# Designing an antibody Fv against CheX

The target is the chemotaxis protein CheX from Bacillaceae: MTTDAQKRTEAVTYLLNGTLTSIQNVIPMNLNIQKPNDLKQDPIIKFGVLIGITGDIKGKLILSAQSSVFSSIGESMYGMKLEGEMLTSFSGELGNMIAGGISTINDSNDLETNITAPTIMEGNTTIKGYEKAIQLNVEVEDKGEIEVYLLLD

The starting Fv, numbered sequentially along each chain, is: VH: QVQLQQSGAELAKPGASVNLSCKASGYSITFYHMHWVKQRPGQGLEWIGYILLVLDDISYNQQFKDKATLTADKSSSTAYMQLSRLTYEDSSVYYCARQFLLSVIFEDESYVWGTGTTVTVSS VL: DVLMTQIPLSLPVSLGDQASISCRSSQNLKPFQGYYLLEWYLQKPGQSPKLLIYKASKRASGVPDRFSGSGSGTDFTLKISRVEAEDLGVYYCFQSSIPPFTFGSGTKLEIK

Computed backbone of the complex, before any changes:
Amino acid sequence: MTTDAQKRTEAVTYLLNGTLTSIQNVIPMNLNIQKPNDLKQDPIIKFGVLIGITGDIKGKLILSAQSSVFSSIGESMYGMKLEGEMLTSFSGELGNMIAGGISTINDSNDLETNITAPTIMEGNTTIKGYEKAIQLNVEVEDKGEIEVYLLLD
Amino acid sequence: QVQLQQSGAELAKPGASVNLSCKASGYSITFYHMHWVKQRPGQGLEWIGYILLVLDDISYNQQFKDKATLTADKSSSTAYMQLSRLTYEDSSVYYCARQFLLSVIFEDESYVWGTGTTVTVSS
Amino acid sequence: DVLMTQIPLSLPVSLGDQASISCRSSQNLKPFQGYYLLEWYLQKPGQSPKLLIYKASKRASGVPDRFSGSGSGTDFTLKISRVEAEDLGVYYCFQSSIPPFTFGSGTKLEIK
Repeated sequence: MTTDAQKRTEAVTYLLNGTLTSIQNVIPMNLNIQKPNDLKQDPIIKFGVLIGITGDIKGKLILSAQSSVFSSIGESMYGMKLEGEMLTSFSGELGNMIAGGISTINDSNDLETNITAPTIMEGNTTIKGYEKAIQLNVEVEDKGEIEVYLLLD
Repeated sequence: QVQLQQSGAELAKPGASVNLSCKASGYSITFYHMHWVKQRPGQGLEWIGYILLVLDDISYNQQFKDKATLTADKSSSTAYMQLSRLTYEDSSVYYCARQFLLSVIFEDESYVWGTGTTVTVSS
Repeated sequence: DVLMTQIPLSLPVSLGDQASISCRSSQNLKPFQGYYLLEWYLQKPGQSPKLLIYKASKRASGVPDRFSGSGSGTDFTLKISRVEAEDLGVYYCFQSSIPPFTFGSGTKLEIK
């Protein structure tokens, strides 16, 4: 029998593994996925992509990095340096590709977890108001890190 | 290197309780499912349940819901199982085992078993 | 609960023989993100179970390549291409797809 705790654990496990798999599939660079850490302070988002989560769990999935990391990924994918509005547009498209990958993986499982279209976040914004949080980092070659947050309501 | 060290053998009377421990050496248990498994002498293995500390999620096999209580202490990297109202049928070896939350990505970080703790219930 | 039926319960062999152990689940074990959550363990007397195969087909670190796993859905198989003395003991399959998680009844690999 599946309990509410088992459903939450299953959904979190699925989302985190699916997100990391989608990142590996979408980003055409060498990635070093690091083990998760306890969150020691509220997340501070420099530049990032926010994906909403509903269904079996509720919360947010956030991909945060310095904008130069997103620019490096864009350069790898398009062969040119992206800045300003072009970088913002690319970062949104990157988020959409990652979310689509998660959704494709979700369709192959019996979990009722839905994700939203991505929203771009800019500036140094502190995120509050979550009950549980999981953070892990993805090193993008020598370009920097993407901080991946799963924030649960 | 990852190790799971379980507490020593327990001898208890019917009706008593025992508290078993499973200590991780060299890593935090926060992001692992810490499973417990029972094996009666000369018999197969039964899954008792797990605790996932990062979410404070506990899952029990219904057969053990009123017998076992799972807890964990983050600061000591130790998982615990209390067995209550012991009967002769509780005499067994009890194993802990870990399974990493991100087992799809970190394949080499899962499937480590503890050394086992023998519990003997006798008058 | 998912019943994991192992066949055979006892498998007498001569050293160097090929061995094959079957594990069948009473319910379809749907893949989790492309993988089956099915493991094979070897338990020698007085020891903890030791992982041989995870995700139905992947060998654990340090496991000799004479061990292989296969299968999908409800039917899973462990094969040993050339049995050695260190392979003797009781083999268990384990599913962690559908709670409560369950082990097979075991297969004792022993000398004829």

All structures and binding outcomes here are computed predictions, with no affinity measurements behind them.

## Mutant 1

How does VH F106M change predicted affinity for the target? It probably lowers it, so the starting design remains the incumbent, the best so far.

In CDR-H3, F106 rests against target I33, Q34 and K35, where a strand runs into a loop. Methionine makes no lasting contact, perhaps because it is too flexible to settle there.

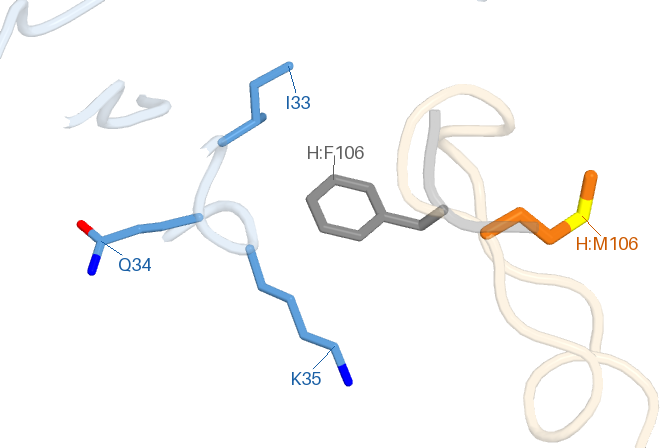
VH F106M beside target I33, Q34 and K35, with the old side chain gray, the new one orange and target residues blue. In every panel, a dashed line is a polar contact in that particular model; the text goes by what most predictions agree on, which may be fewer bonds.

## Mutant 2

If the incumbent acquires VH L101M, which way does predicted binding move? Probably nowhere, and the replacement is set aside.

This CDR-H3 leucine lies against helical target T13 and hydrogen-bonds through its backbone to target N17. Methionine keeps the bond but loses the packing. Its similar size and hydrophobicity may make it an adequate substitute.

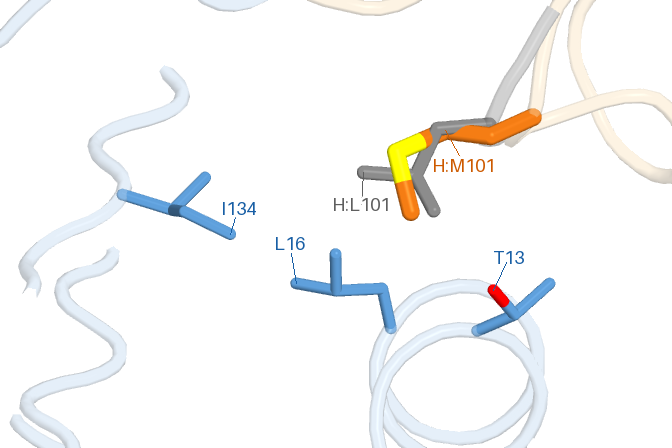
VH L101M with target T13, L16 and I134.

## Mutant 3

Relative to the incumbent, is VH L55V expected to raise or lower binding? Lower it, most likely, so leucine stays.

In CDR-H2, L55 touches target V12 and makes a backbone hydrogen bond to target R8. Valine trades these for contact with target T9, and the salt bridge from VH D57 to R8 also goes. The shorter, β-branched side chain may fit this helix face less well.

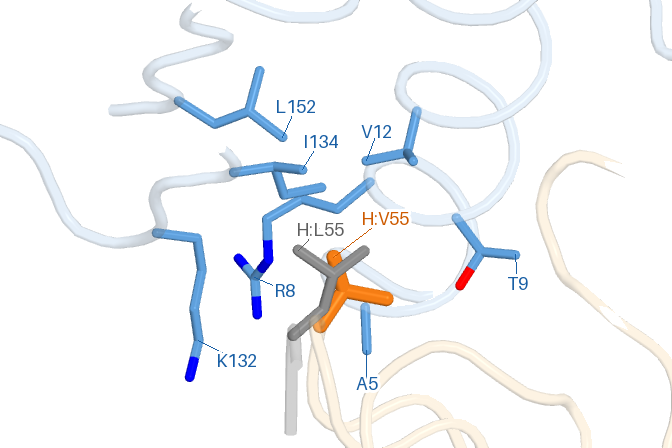
VH L55V among target A5, R8, T9, V12, K132, I134 and L152.

## Mutant 4

How does VH D57I change predicted affinity? It probably lowers it sharply, and the incumbent stands.

This CDR-H2 aspartate forms a salt bridge with target R8, hydrogen-bonds to the side chain and backbone of target T9, and touches target A5. Isoleucine retains only the A5 contact, and VH L55 loses its bond to R8. A hydrocarbon side chain cannot replace these polar interactions, which plausibly explains the drop.

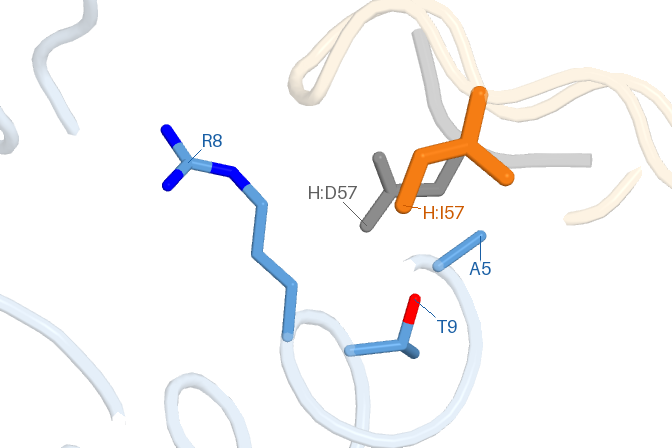
VH D57I with target A5, R8 and T9.

## Mutant 5

Supposing the incumbent gains VH D56P, where does predicted binding go? It probably stays flat, so D56 is retained.

Proline removes this CDR-H2 residue's salt bridge to target K132 and only grazes K132 and target A5. Meanwhile VL Q33 gains a hydrogen bond to target N17. The bridge appears dispensable, or else its loss is offset.

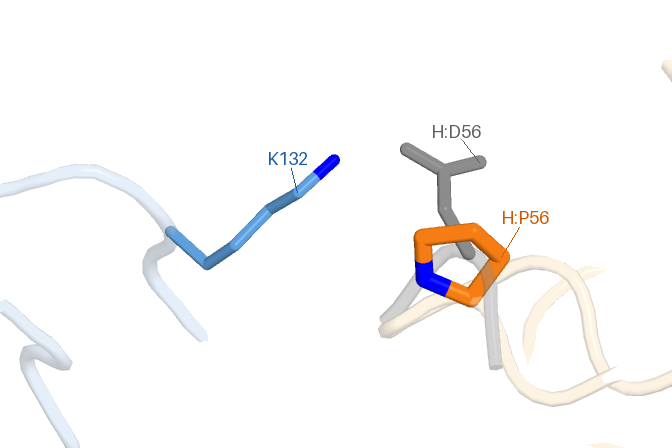
VH D56P beside target K132.

## Mutant 6

Are VH H33F and VL P99L together expected to raise or lower binding? Raise it, most likely, and this mutant becomes the incumbent.

VH residue 33, in CDR-H1, still meets target T9, and VL residue 99, in CDR-L3, still meets target Q6. VH L55 gains contact with T9, while VH D57 loses its bridge to target R8. More hydrophobic side chains may cover this helix better, but neither replacement can be credited alone.

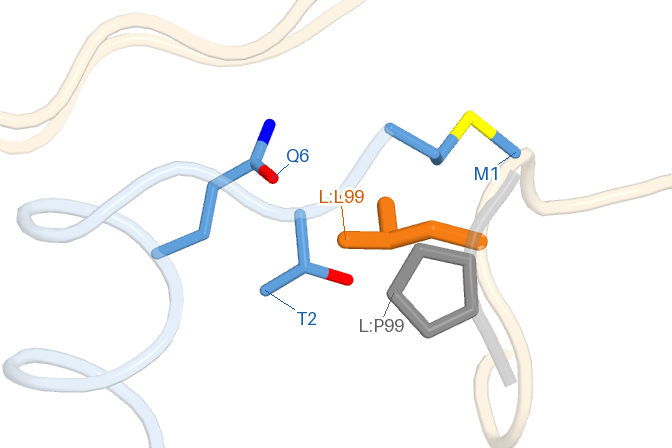
VL P99L with target M1, T2 and Q6.

## Mutant 7

What does VH F100H do to predicted affinity? It probably raises it, and the replacement joins the incumbent.

In CDR-H3, phenylalanine contacts target loop residues K35 and P36, whereas histidine contacts only P36. Elsewhere, VL K30 gains a salt bridge to target E10, and VL F32 reaches target N17. The smaller, more polar ring may let the Fv sit better against the helix.

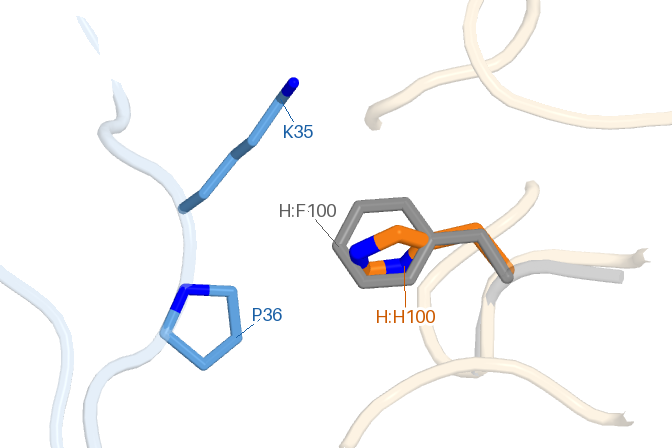
VH F100H next to target K35 and P36.

## Mutant 8

If the incumbent takes on VH L55W and VL L99S, which way does predicted binding move? Steeply downward, most likely, and neither is kept.

Tryptophan retains target T9 and V12 and reaches target strand residues I134 and L152, but the backbone bond to target R8 disappears. Serine hardly meets target Q6, and VL K30 loses its bridge to target E10. Crowding by the large ring, lost packing on Q6, or both could be responsible.

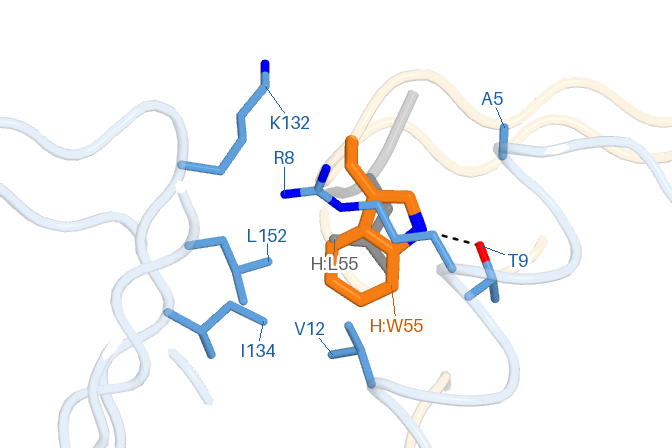
VH L55W among target A5, R8, T9, V12, K132, I134 and L152.

## Mutant 9

Against the incumbent, should VH S103F raise or lower predicted binding? Raise it, most likely, making this mutant the incumbent.

The CDR-H3 serine only brushes target N17. Phenylalanine lies against target T13, and its backbone hydrogen-bonds to N17. VL Q33 also exchanges its bond to the backbone of target Y14 for bonds to target T21 and the N17 backbone. The ring plausibly covers helix surface that serine leaves open.

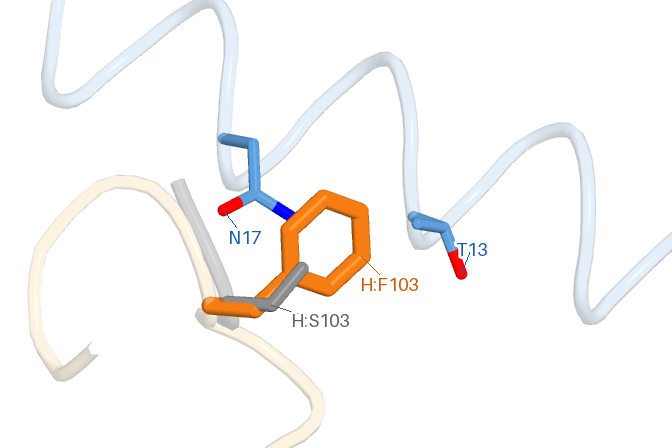
VH S103F with target T13 and N17.

## Mutant 10

How does VH V104I change predicted affinity? It probably leaves it unchanged, so valine stays.

Either residue at this CDR-H3 position touches target N17 and bonds to it through the backbone. With isoleucine, VH L102 and VL Q33 gain packing against N17, while VH F103 loses its bond there. The extra carbon seems to rearrange contacts without net benefit.

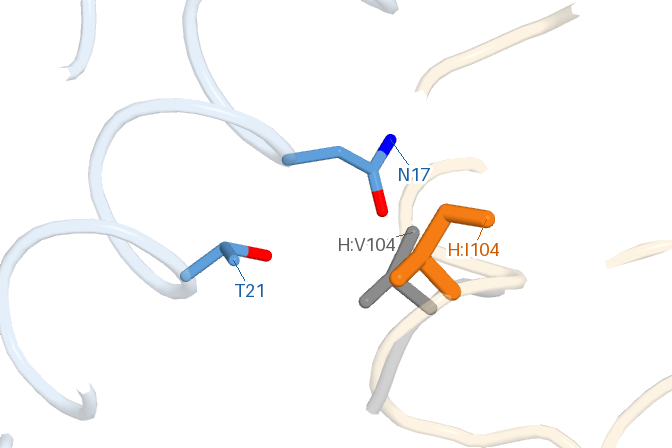
VH V104I beside target N17 and T21.

## Mutant 11

Were the incumbent to acquire VL G34Q, where would predicted binding go? Probably nowhere, and the incumbent holds.

Neither glycine nor glutamine keeps a steady hold on the target from this CDR-L1 position. The added amide apparently finds no partner.

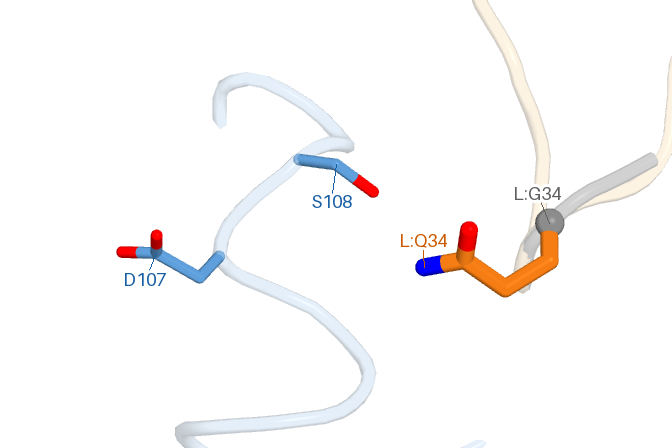
VL G34Q with target D107 and S108.

## Mutant 12

Is VH F106H expected to raise or lower binding relative to the incumbent? Lower it, most likely, so F106 remains.

Histidine keeps contact with target K35 but gives up target I33 and Q34. Nearby, VH E109 loses its packing and salt bridge with K35. A polar ring may suit this partly hydrophobic patch poorly.

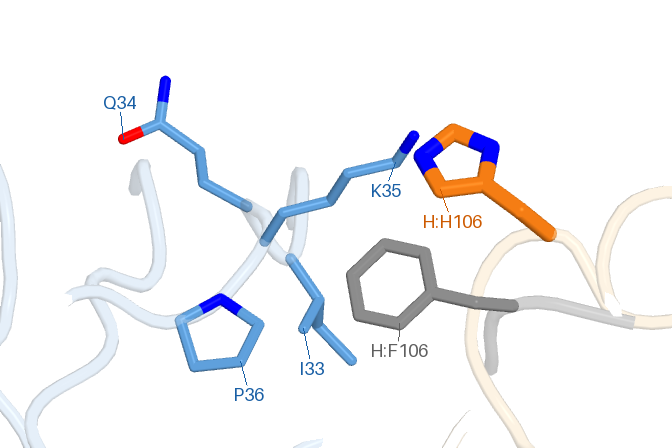
VH F106H with target I33, Q34, K35 and P36.

## Mutant 13

How does VH F106I change predicted affinity? It probably makes little difference and is not carried forward.

Like histidine, isoleucine touches only target K35, and VH E109 again loses its bridge. VL F32 gains contact with target I105. The local contacts do not explain the different outcomes. One reading of all three replacements is that position 106 prefers a hydrophobic side chain less flexible than methionine.

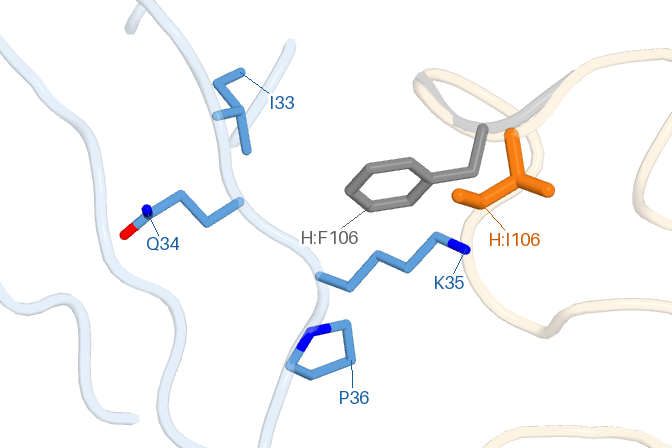
VH F106I with target I33, Q34, K35 and P36.

## Mutant 14

If the incumbent picks up VL P31K, which way does predicted binding move? It probably stays level, so proline is kept.

In CDR-L1, proline skims target Y14, and lysine merely skims target S108. The new charge forms no salt bridge, suggesting that this position is peripheral.

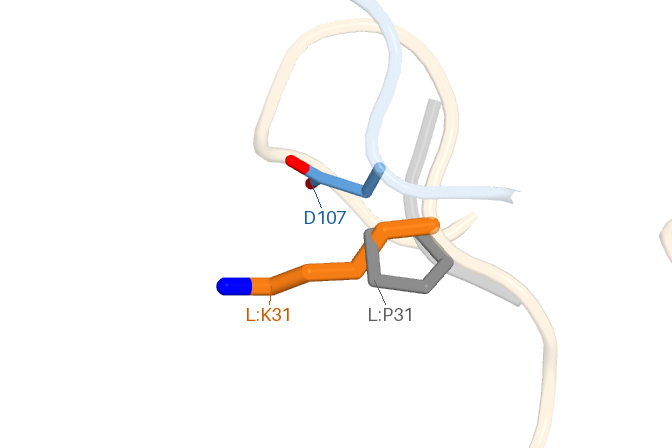
VL P31K with target D107.

## Mutant 15

Compared with the incumbent, is VH Y50I expected to raise or lower binding? Lower it, most likely, and tyrosine stays.

In the incumbent, this CDR-H2 tyrosine only grazes target T9, and isoleucine makes no stable contact. Its neighbors shift: VH L55 leaves T9 and VH S59 loses its hydrogen bond to target Q6, although VH D57 regains its bridge to target R8. Tyrosine may matter mainly by supporting the loop.

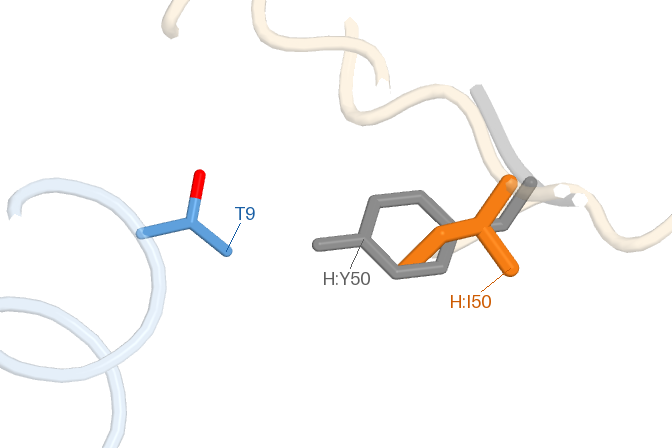
VH Y50I beside target T9.

## Mutant 16

What does VH L101A do to predicted affinity? It probably lowers it, leaving the incumbent in place.

Alanine keeps the backbone bond to target N17 but loses target T13. In CDR-H2, VH L55 loses its bond to target R8 and VH D57 leaves target A5. Methionine also loses T13 without a predicted penalty, so side-chain bulk is the likelier requirement.

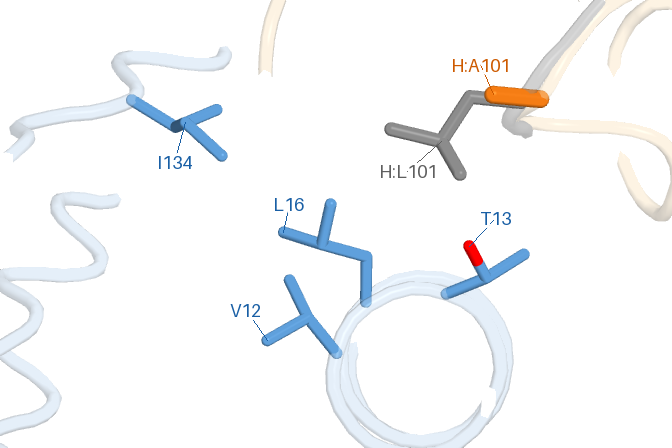
VH L101A with target V12, T13, L16 and I134.

## Mutant 17

Supposing the incumbent acquires VH S59Y, where does predicted binding go? It probably stays flat, and serine is retained.

This CDR-H2 serine both touches and hydrogen-bonds to target Q6. Tyrosine keeps only the packing, while VH D57 gains a bond to Q6, which may compensate.

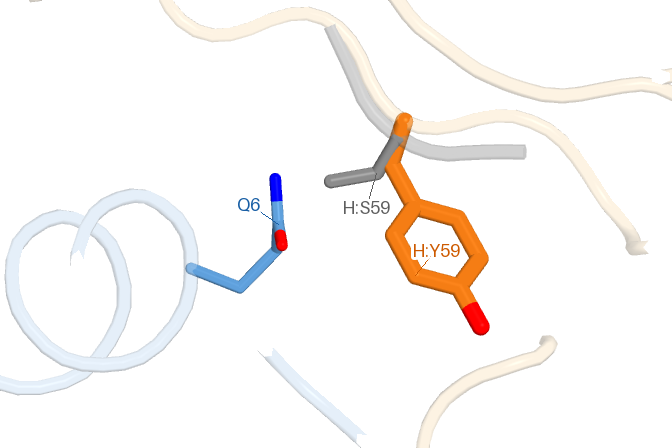
VH S59Y next to target Q6.

## The final design

The best design overall is mutant 9, which carries VH H33F, F100H and S103F together with VL P99L. It is predicted to bind far better than the starting Fv, with a confidently modelled interface.

Its sequence is: VH: QVQLQQSGAELAKPGASVNLSCKASGYSITFYFMHWVKQRPGQGLEWIGYILLVLDDISYNQQFKDKATLTADKSSSTAYMQLSRLTYEDSSVYYCARQHLLFVIFEDESYVWGTGTTVTVSS VL: DVLMTQIPLSLPVSLGDQASISCRSSQNLKPFQGYYLLEWYLQKPGQSPKLLIYKASKRASGVPDRFSGSGSGTDFTLKISRVEAEDLGVYYCFQSSILPFTFGSGTKLEIK

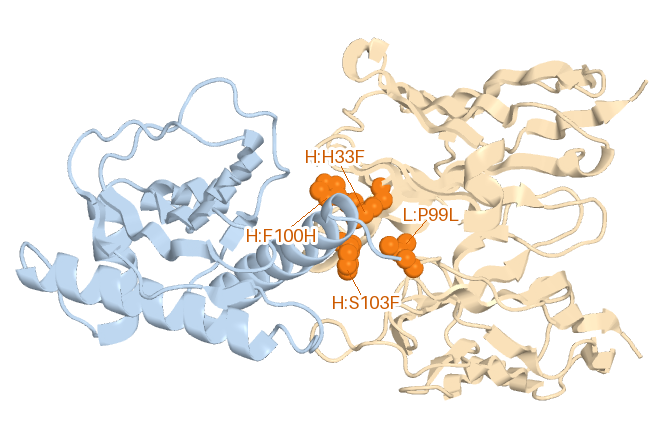
The final complex, with the target pale blue, the binder pale orange and side chains that differ from the start as orange spheres.

## What CheX wants from a binder

The predictions favor hydrophobic cover along the target helix from A5 to T21, secured by hydrogen bonds. At its start, they favor aspartate at VH 57 bonding to target T9, leucine at VH 55, and tyrosine at VH 50. VH F33 and VL L99 help as a pair, against target T9 and Q6.

Farther along, the models favor a leucine-sized side chain at VH 101 and phenylalanine at VH 103, both against target T13, with the CDR-H3 backbone bonding to target N17. At target I33 to P36, they favor histidine at VH 100 and phenylalanine or isoleucine at VH 106.

The predictions argue against isoleucine at VH 50 or 57, valine at VH 55, alanine at VH 101, methionine or histidine at VH 106, and VH W55 combined with VL S99. The replacements tried at VH 56, 59 and 104 and VL 31 and 34 make little predicted difference, and the salt bridges to target R8, K35 and K132 can each be lost without a net predicted cost.